# Mutating a minibinder against a PDZ domain-containing protein

The target was a PDZ domain-containing protein from ray-finned fishes (Actinopterygii).

Target sequence: SVAEDWIIARLQGGAPWGFTLQGGLEHGESLIISKVEEGGKADSLEQPLRVGDEIVIINDIELTGYRQEAIALIKGSYKTLQLTVRRYALAPFSKHEGLQAHSNINHKK

Starting minibinder sequence: MSEEERFYEEYEELQRIFVELIRSGGKRFSADDIRKMIREAERLMDFLEKNDNFSDPDIAENVYETLEYQRDYLEKALEEKERREQ

Computed backbone of the complex, before any changes:
């Protein structure tokens, strides 16, 4: 199984926010952060956003997954922007296991 | 409430409507609804052009650019809707 973290990023001071999006449901893809500008607002958070983070909520609004929806919400956020992102841990949590290849691969939440 | 606070309240209302237009693909919006949204975006831009006393000029500039983008988006959406109906 793959562990995931949910990160809340609270950005202040208006655009530019310091990140770029990629993907979206228009093309059957997850909506992810594709770039974080070094030294920008997204990079300067106590818990910075990272490339690969999946955006799921903007300003308490759960996204449908379409890129255009996310763009509209972000551009409409003139002073503050809150993102909730899903971040996957690279190393799965496995027991010292050896035996379980057939069952350990496709865990669900 | 101050003029700036009223401006941002009206701006936020337009943003909510714009998001609904995006989420619905324009299907719940008539050509007249879109014209109203264009007029509102233009009114807000005009207010910004005539008032230079906003507390954070960088935010005001960003808002102007967003309104400009949205007005252009809505003009294209209106053209598409009118062509399909003709």
């Amino acid at each position: 199984s793959v562990a995931e973290d949910w990160i809340i990023a609270r950005l202040q001071g208006g655009a530019p926010w310091g990140f770029t999006l990629q993907g979206g449901l228009e093309h059957g893809e997850s909506l992810i952060i594709s770039k974080v500008e070094e030294g920008g607002k997204a990079d300067s958070l106590e818990q910075p956003l990272r490339v690969g983070d999946e955006i799921v909520i903007i300003n308490d609004i759960e996204l449908t997954g379409y890129r255009q929806e996310a763009i509209a919400l972000i551009k409409g956020s003139y002073k503050t922007l809150q993102l909730t992102v899903r971040r996957y841990a690279l190393a799965p949590f496995s027991k010292h296991e050896g035996l379980q290849a057939h069952s350990n691969i496709n865990h669900k939440k | 409430m101050s003029e700036e606070e009223r401006f941002y309240e009206e701006y936020e209302e337009l943003q909510r409507i714009f998001v609904e237009l995006i989420r619905s693909g324009g299907k719940r919006f008539s050509a007249d609804d879109i014209r109203k949204m264009i007029r509102e975006a233009e009114r807000l831009m005009d207010f910004l052009e005539k008032n230079d006393n906003f507390s954070d000029p960088d935010i005001a500039e960003n808002v102007y650019e967003t309104l400009e983008y949205q007005r252009d988006y809505l003009e294209k959406a209106l053209e598409e809707k009118e062509r399909r109906e003709q």

All structures and binding changes described here were predicted by computation, and none was measured.

## Round 1: E12W

Judged against the starting design, the first baseline, E12W conferred greatly diminished predicted binding. Glu12, on the binder's first helix, had rested against target Tyr78. With tryptophan there, the complex could not be modeled reliably. Replacing a flexible, charged side chain with a rigid double ring may have crowded the tyrosine or removed a useful polar group.

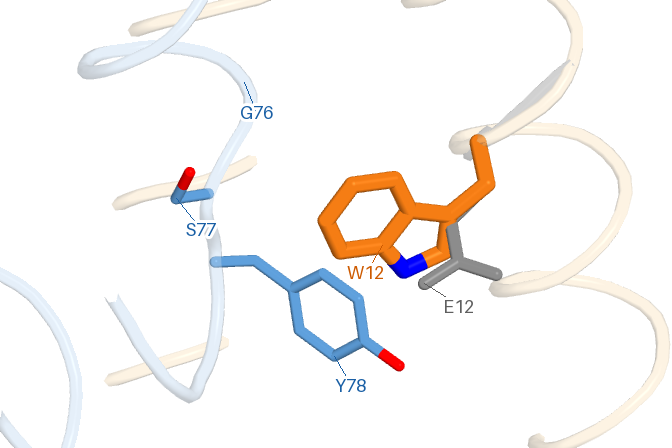
E12W laid onto the earlier design's pose near target Gly76, Ser77 and Tyr78, with the old side chain in gray, the new one in orange and target residues in blue. The close-ups each come from a single predicted structure, whose polar contacts are dashed; the text follows the consensus of the predictions, so the two can differ.

## Round 2: E12R/Y73D

The E12R/Y73D variant, set against the baseline, was predicted to be a far weaker binder. It reversed the charge at binder position 12, beside target Tyr78, and put an acid in place of Tyr73, a third-helix residue that had only grazed target Gln68. No dependable binding arrangement emerged, and either mutation could have been responsible.

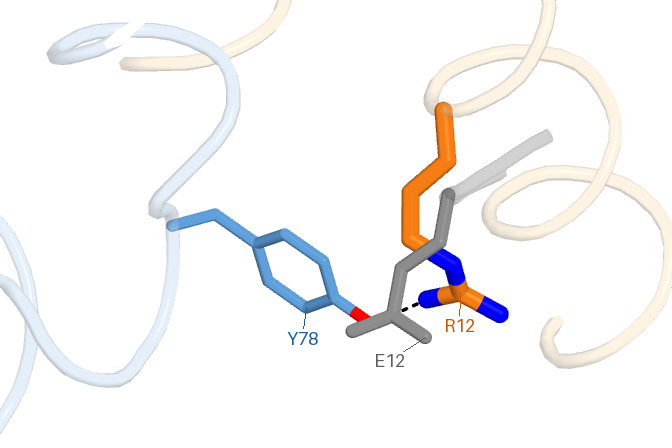
E12R shown with target Tyr78.

## Round 3: I22V/R23L

Modeled next was I22V/R23L, which appeared to impair binding severely. On the binder's first helix, Ile22 had leaned on target Gln68, while Arg23 had formed a salt bridge with target Glu69. Valine is shorter than isoleucine, and leucine cannot pair with an acid. Either loss could have mattered, but the variant's placement was too uncertain to show new contacts.

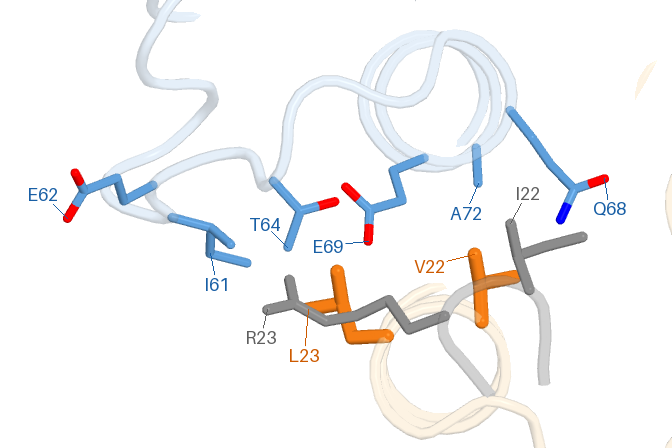
I22V/R23L with nearby target residues, including Gln68, Glu69 and Ala72.

## Round 4: Y8W/I22A

Next to the baseline, the Y8W/I22A variant was predicted to bind much worse. Binder Tyr8 had lain against target Tyr78, and binder Ile22 against target Gln68. The mutations enlarged the first side chain and cut the second to a methyl group, plausibly disturbing the fit at both ends of the helix's contact surface. The model found no trustworthy placement.

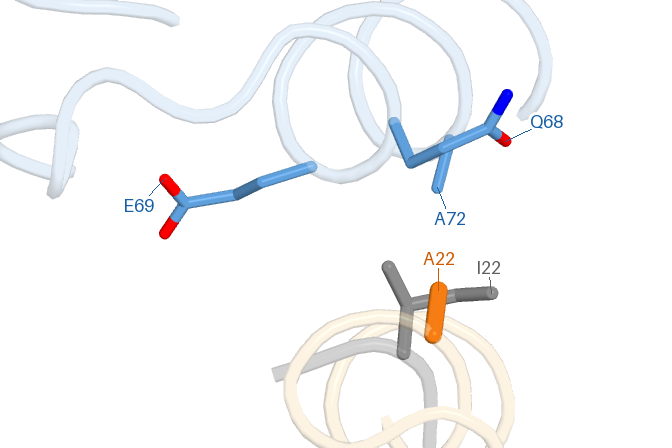
I22A laid onto the earlier design's pose beside target Gln68, Glu69 and Ala72.

## Round 5: E12F

In terms of predicted binding, E12F was a large step backward from the baseline. The contact between binder Glu12 and target Tyr78 gave way to an unresolved interface. Neighboring aromatic rings can stack favorably, but phenylalanine fared poorly here, as tryptophan had, suggesting that the position offered no suitable geometry for stacking.

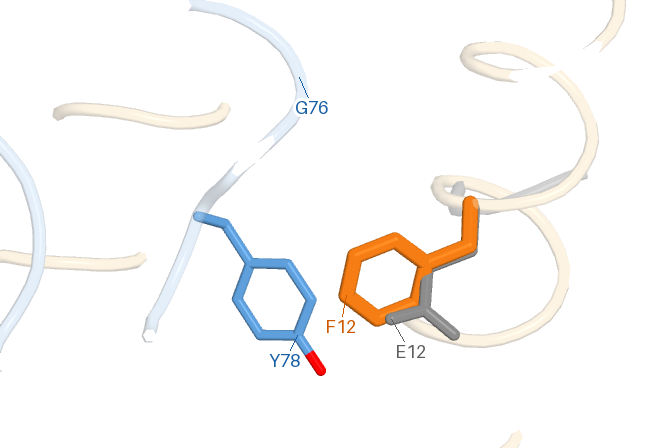
E12F laid onto the earlier design's pose near target Gly76 and Tyr78.

## Round 6: F18Y/I22M

Relative to the baseline, F18Y/I22M sharply lowered predicted affinity. Binder Phe18 had covered target Ala72, and binder Ile22 had met target Gln68. Tyrosine added a hydroxyl near a nonpolar methyl group, while methionine replaced a branched side chain with a more flexible one. Either might have loosened the fit, though no reliable complex was available to tell.

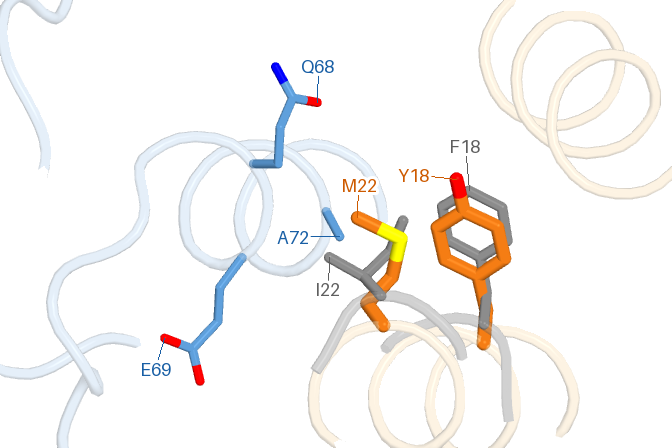
F18Y/I22M with target Gln68, Glu69 and Ala72.

## Round 7: I22K/Y73N

Judged against the baseline, I22K/Y73N conferred much poorer predicted binding. Binder Ile22 and, marginally, Tyr73 had both touched target Gln68, but neither Lys22 nor Asn73 kept a consistent hold on the target. Binder Glu12 gained a hydrogen bond to target Tyr78, which evidently did not compensate. Lysine also showed no salt bridge, although target Glu69 had been nearby in the baseline.

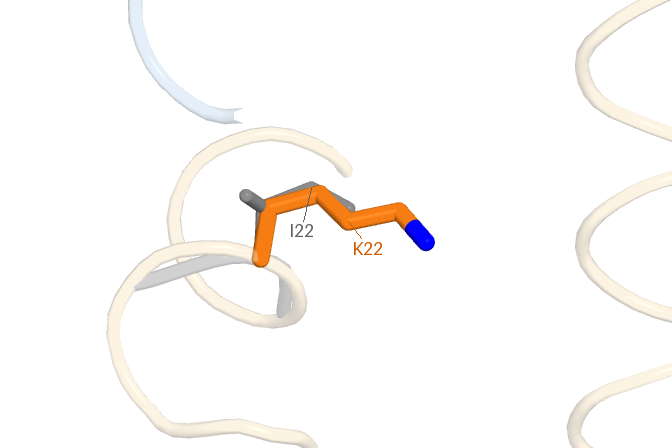
I22K with the old binder laid onto the new pose and no target residue close enough to be drawn.

## Round 8: T66L

The T66L variant, set against the baseline, was a far weaker binder in the prediction. Thr66, on the binder's third helix, had nestled against target Lys75 and hydrogen-bonded to its backbone. Leucine is larger and has no hydroxyl, and the variant could not be positioned with any certainty. This single mutation suggested that the site needed a small side chain able to hydrogen-bond.

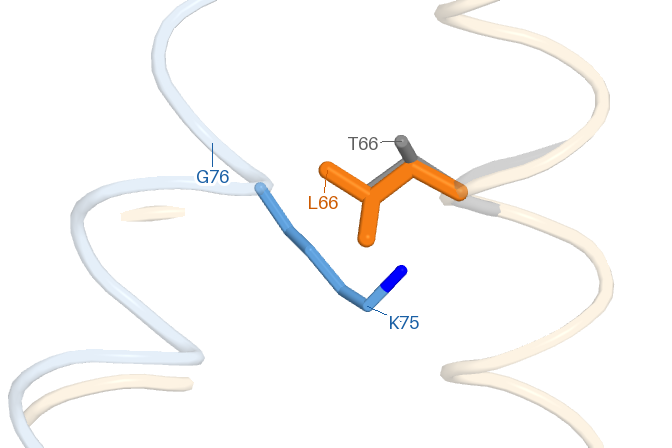
T66L laid onto the earlier design's pose beside target Lys75 and Gly76.

## Round 9: E12V/R23K

Modeled here was E12V/R23K, and it appeared to weaken binding greatly. Binder Val12 still touched target Tyr78, as glutamate had. Binder Lys23 still lay against target Glu69, but the salt bridge made by arginine was gone. Keeping the positive charge thus did not preserve the pairing, perhaps because arginine reaches farther. Losing the acid at binder position 12 may also have contributed.

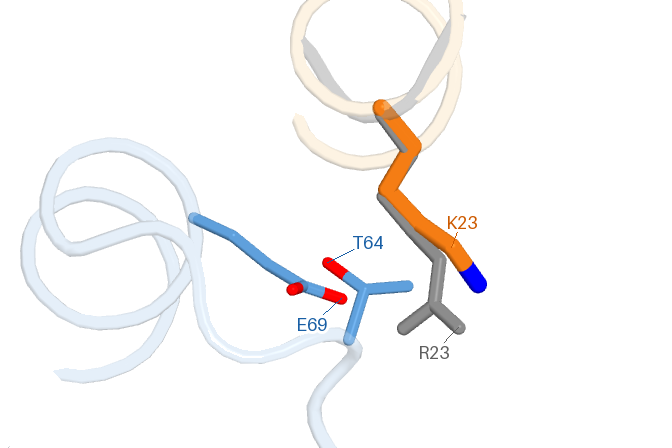
R23K near target Thr64 and Glu69, with the old binder laid onto the new pose.

## Round 10: Y69F/Y73W

Next to the baseline, the Y69F/Y73W variant was expected to bind far worse. On the binder's third helix, Phe69 kept tyrosine's contact with target Lys75, and Trp73 only brushed target Gln68, much as before. These contacts did not explain the drop. The missing hydroxyl at binder position 69 and the added bulk at 73 both remained possible causes.

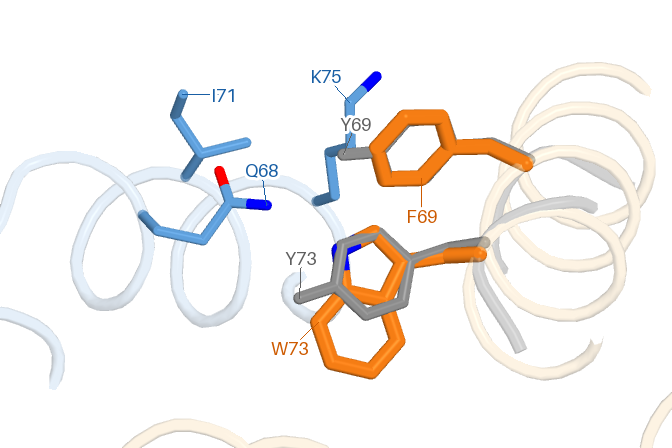
Y69F/Y73W with target Gln68, Ile71 and Lys75.

## Round 11: E12Y

For predicted binding, E12Y was a major setback from the baseline. Binder Glu12 had contacted target Tyr78, whereas the tyrosine variant gave no credible arrangement. A hydroxyl on the ring was therefore no remedy. With three aromatics tested alone, the position seemed to prefer glutamate's flexibility, its charge or both.

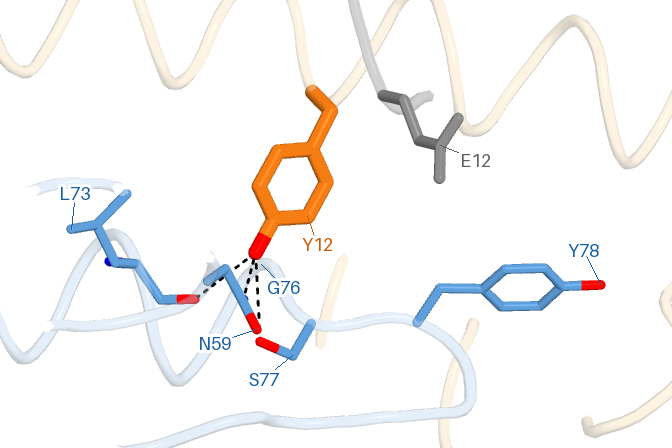
E12Y with nearby target residues, including Gly76, Ser77 and Tyr78.

## Round 12: Y11S/V63I

Relative to the baseline, Y11S/V63I lowered predicted affinity, though less drastically than the earlier mutations. Binder Tyr11 and Val63 had met target Tyr78 from the first and third helices. Ile63 kept that contact, but Ser11 scarcely reached it.

Binder Gln15 gained a hydrogen bond to the backbone of target Ala72, while binder Tyr8 and Glu12 lost target Tyr78 and binder Val19 lost target Ala72. Removing the ring may have let the first helix shift, although the larger Ile63 could also have done so.

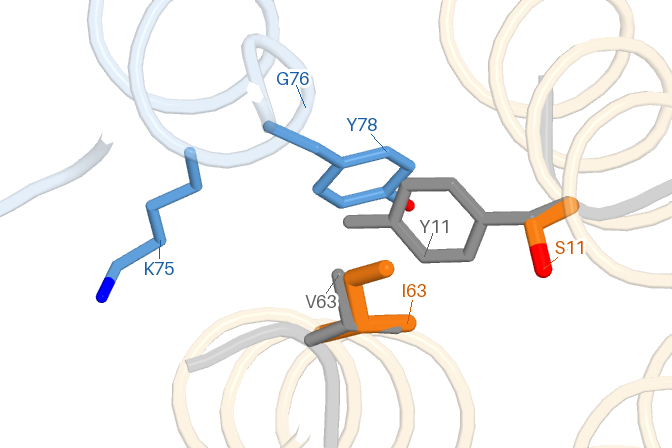
Y11S/V63I with target Lys75, Gly76 and Tyr78.

## Round 13: Y8E/Q15D

Judged against the baseline, Y8E/Q15D conferred a steep loss of predicted binding. Binder Glu8 kept tyrosine's contact with target Tyr78 and added a hydrogen bond to it, while binder Asp15 stayed against target Gly76, as glutamine had. Binder Glu12, however, lost its contact with that tyrosine. Two new acids flanking Glu12 on one helix face may have caused repulsion, and the hydrogen bond may have been a poor trade for an aromatic ring.

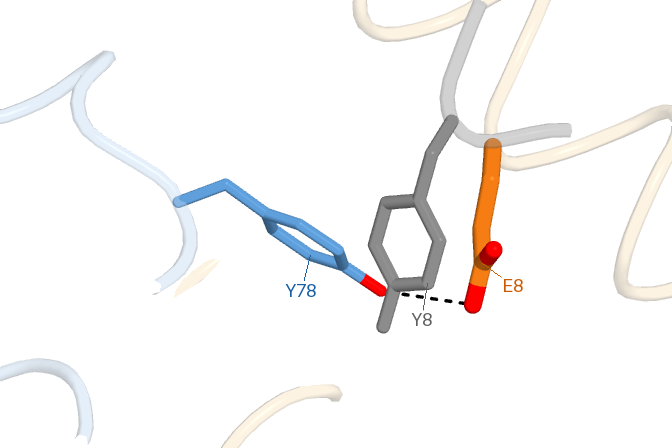
Y8E shown with target Tyr78.

## Round 14: Y8T/I59P

The Y8T/I59P variant, set against the baseline, was computed to be a much weaker binder. Binder Tyr8 had touched target Tyr78, and Ile59, on the binder's third helix, had touched target Tyr78 and Lys79. Both replacements offered less nonpolar surface, and proline can also distort a helix. The complex was too uncertain to show which mattered.

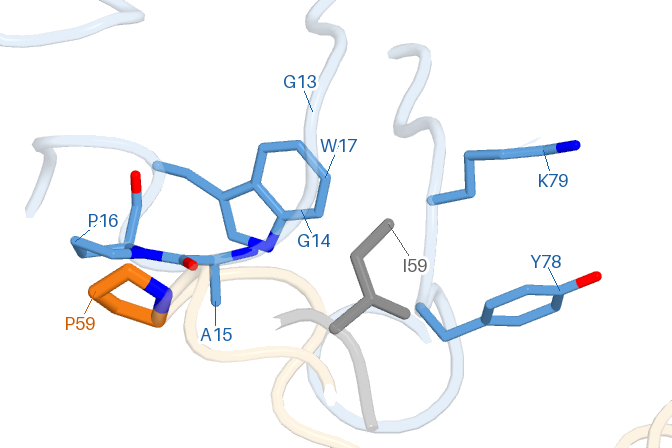
I59P laid onto the earlier design's pose among target residues including Ala15, Tyr78 and Lys79.

## Round 15: Y11F/E68K

Modeled in this round was Y11F/E68K, which appeared to enhance binding over the baseline. Binder Tyr11 had contacted target Tyr78, and Phe11 contacted both Tyr78 and Gly76. Dropping the hydroxyl while keeping the ring may have allowed a closer fit against the glycine, which has no side chain in the way.

Binder position 68, on the third helix, made no persistent target contact as either glutamate or lysine. Its charge reversal could still have acted indirectly, so the gain belonged to the pair. Both mutations were carried into the new baseline.

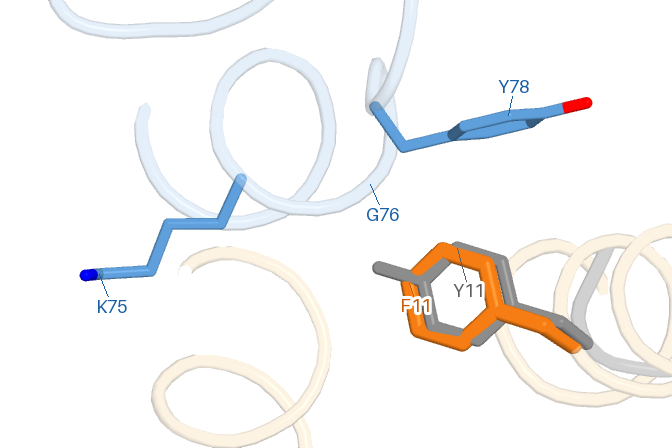
Y11F with target Lys75, Gly76 and Tyr78.

## Round 16: Y69W

Next to the Y11F/E68K baseline, the variant adding Y69W was predicted to bind better. In that baseline, binder Tyr69 had hydrogen-bonded to target Gln68 and rested on target Lys75. Trp69 gave up the hydrogen bond, kept the lysine contact and reached target Ile71 and Ala72. Its broader ring probably covered more nonpolar surface on the target helix, which the smaller phenylalanine of round 10 had not reached. Y69W was kept.

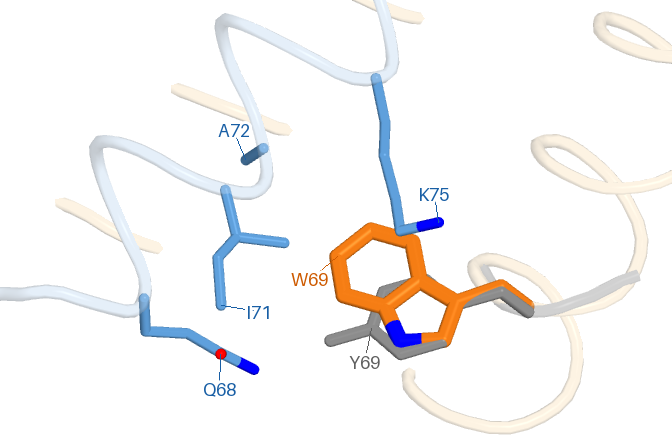
Y69W with target Gln68, Ile71, Ala72 and Lys75.

## The final design and what the target wants

The best design overall was Y11F/E68K/Y69W. Its predicted binding was far better than that of the starting design, and its interface was modeled with confidence.

Final sequence: MSEEERFYEEFEELQRIFVELIRSGGKRFSADDIRKMIREAERLMDFLEKNDNFSDPDIAENVYETLKWQRDYLEKALEEKERREQ

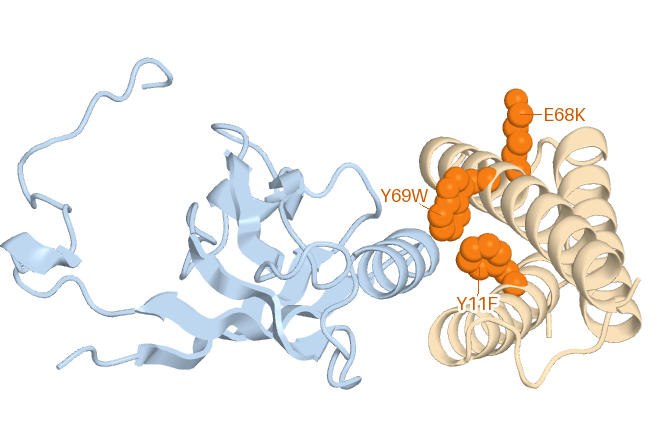
The whole final complex, with the target in pale blue, the binder in pale orange and the side chains that differ from the start as orange spheres.

The predictions favored a binder whose first and third helices gripped the target helix running from Gln68 to Gly76, along with the loop residue Tyr78. That tyrosine was surrounded by binder Tyr8, Phe11, Glu12, Ile59 and Val63, with binder Gln15 over neighboring Gly76. The preferred combination had rings at binder positions 8 and 11, glutamate at 12 and aliphatic side chains at 59 and 63.

Along the target helix, the predictions favored nonpolar cover from binder Phe18, Val19 and Ile22, and a broad tryptophan at binder position 69 spanning target Ile71, Ala72 and Lys75. Three polar links completed the interface: binder Arg23 to target Glu69, binder Thr66 to the backbone of target Lys75, and binder Asn62 to the backbone of target Ala15. Binder Val19 and Asn62 were never varied.

The clearest changes to avoid, each tested alone, were aromatics at binder position 12 and leucine at 66. The predictions also disfavored every variant that replaced binder Tyr8, Ile22, Arg23 or Tyr73, and the one that removed the ring at 11, although all of these carried two mutations. New hydrogen bonds did not rescue variants that lost close contacts elsewhere, whereas both predicted gains came with an aromatic ring touching more of the target.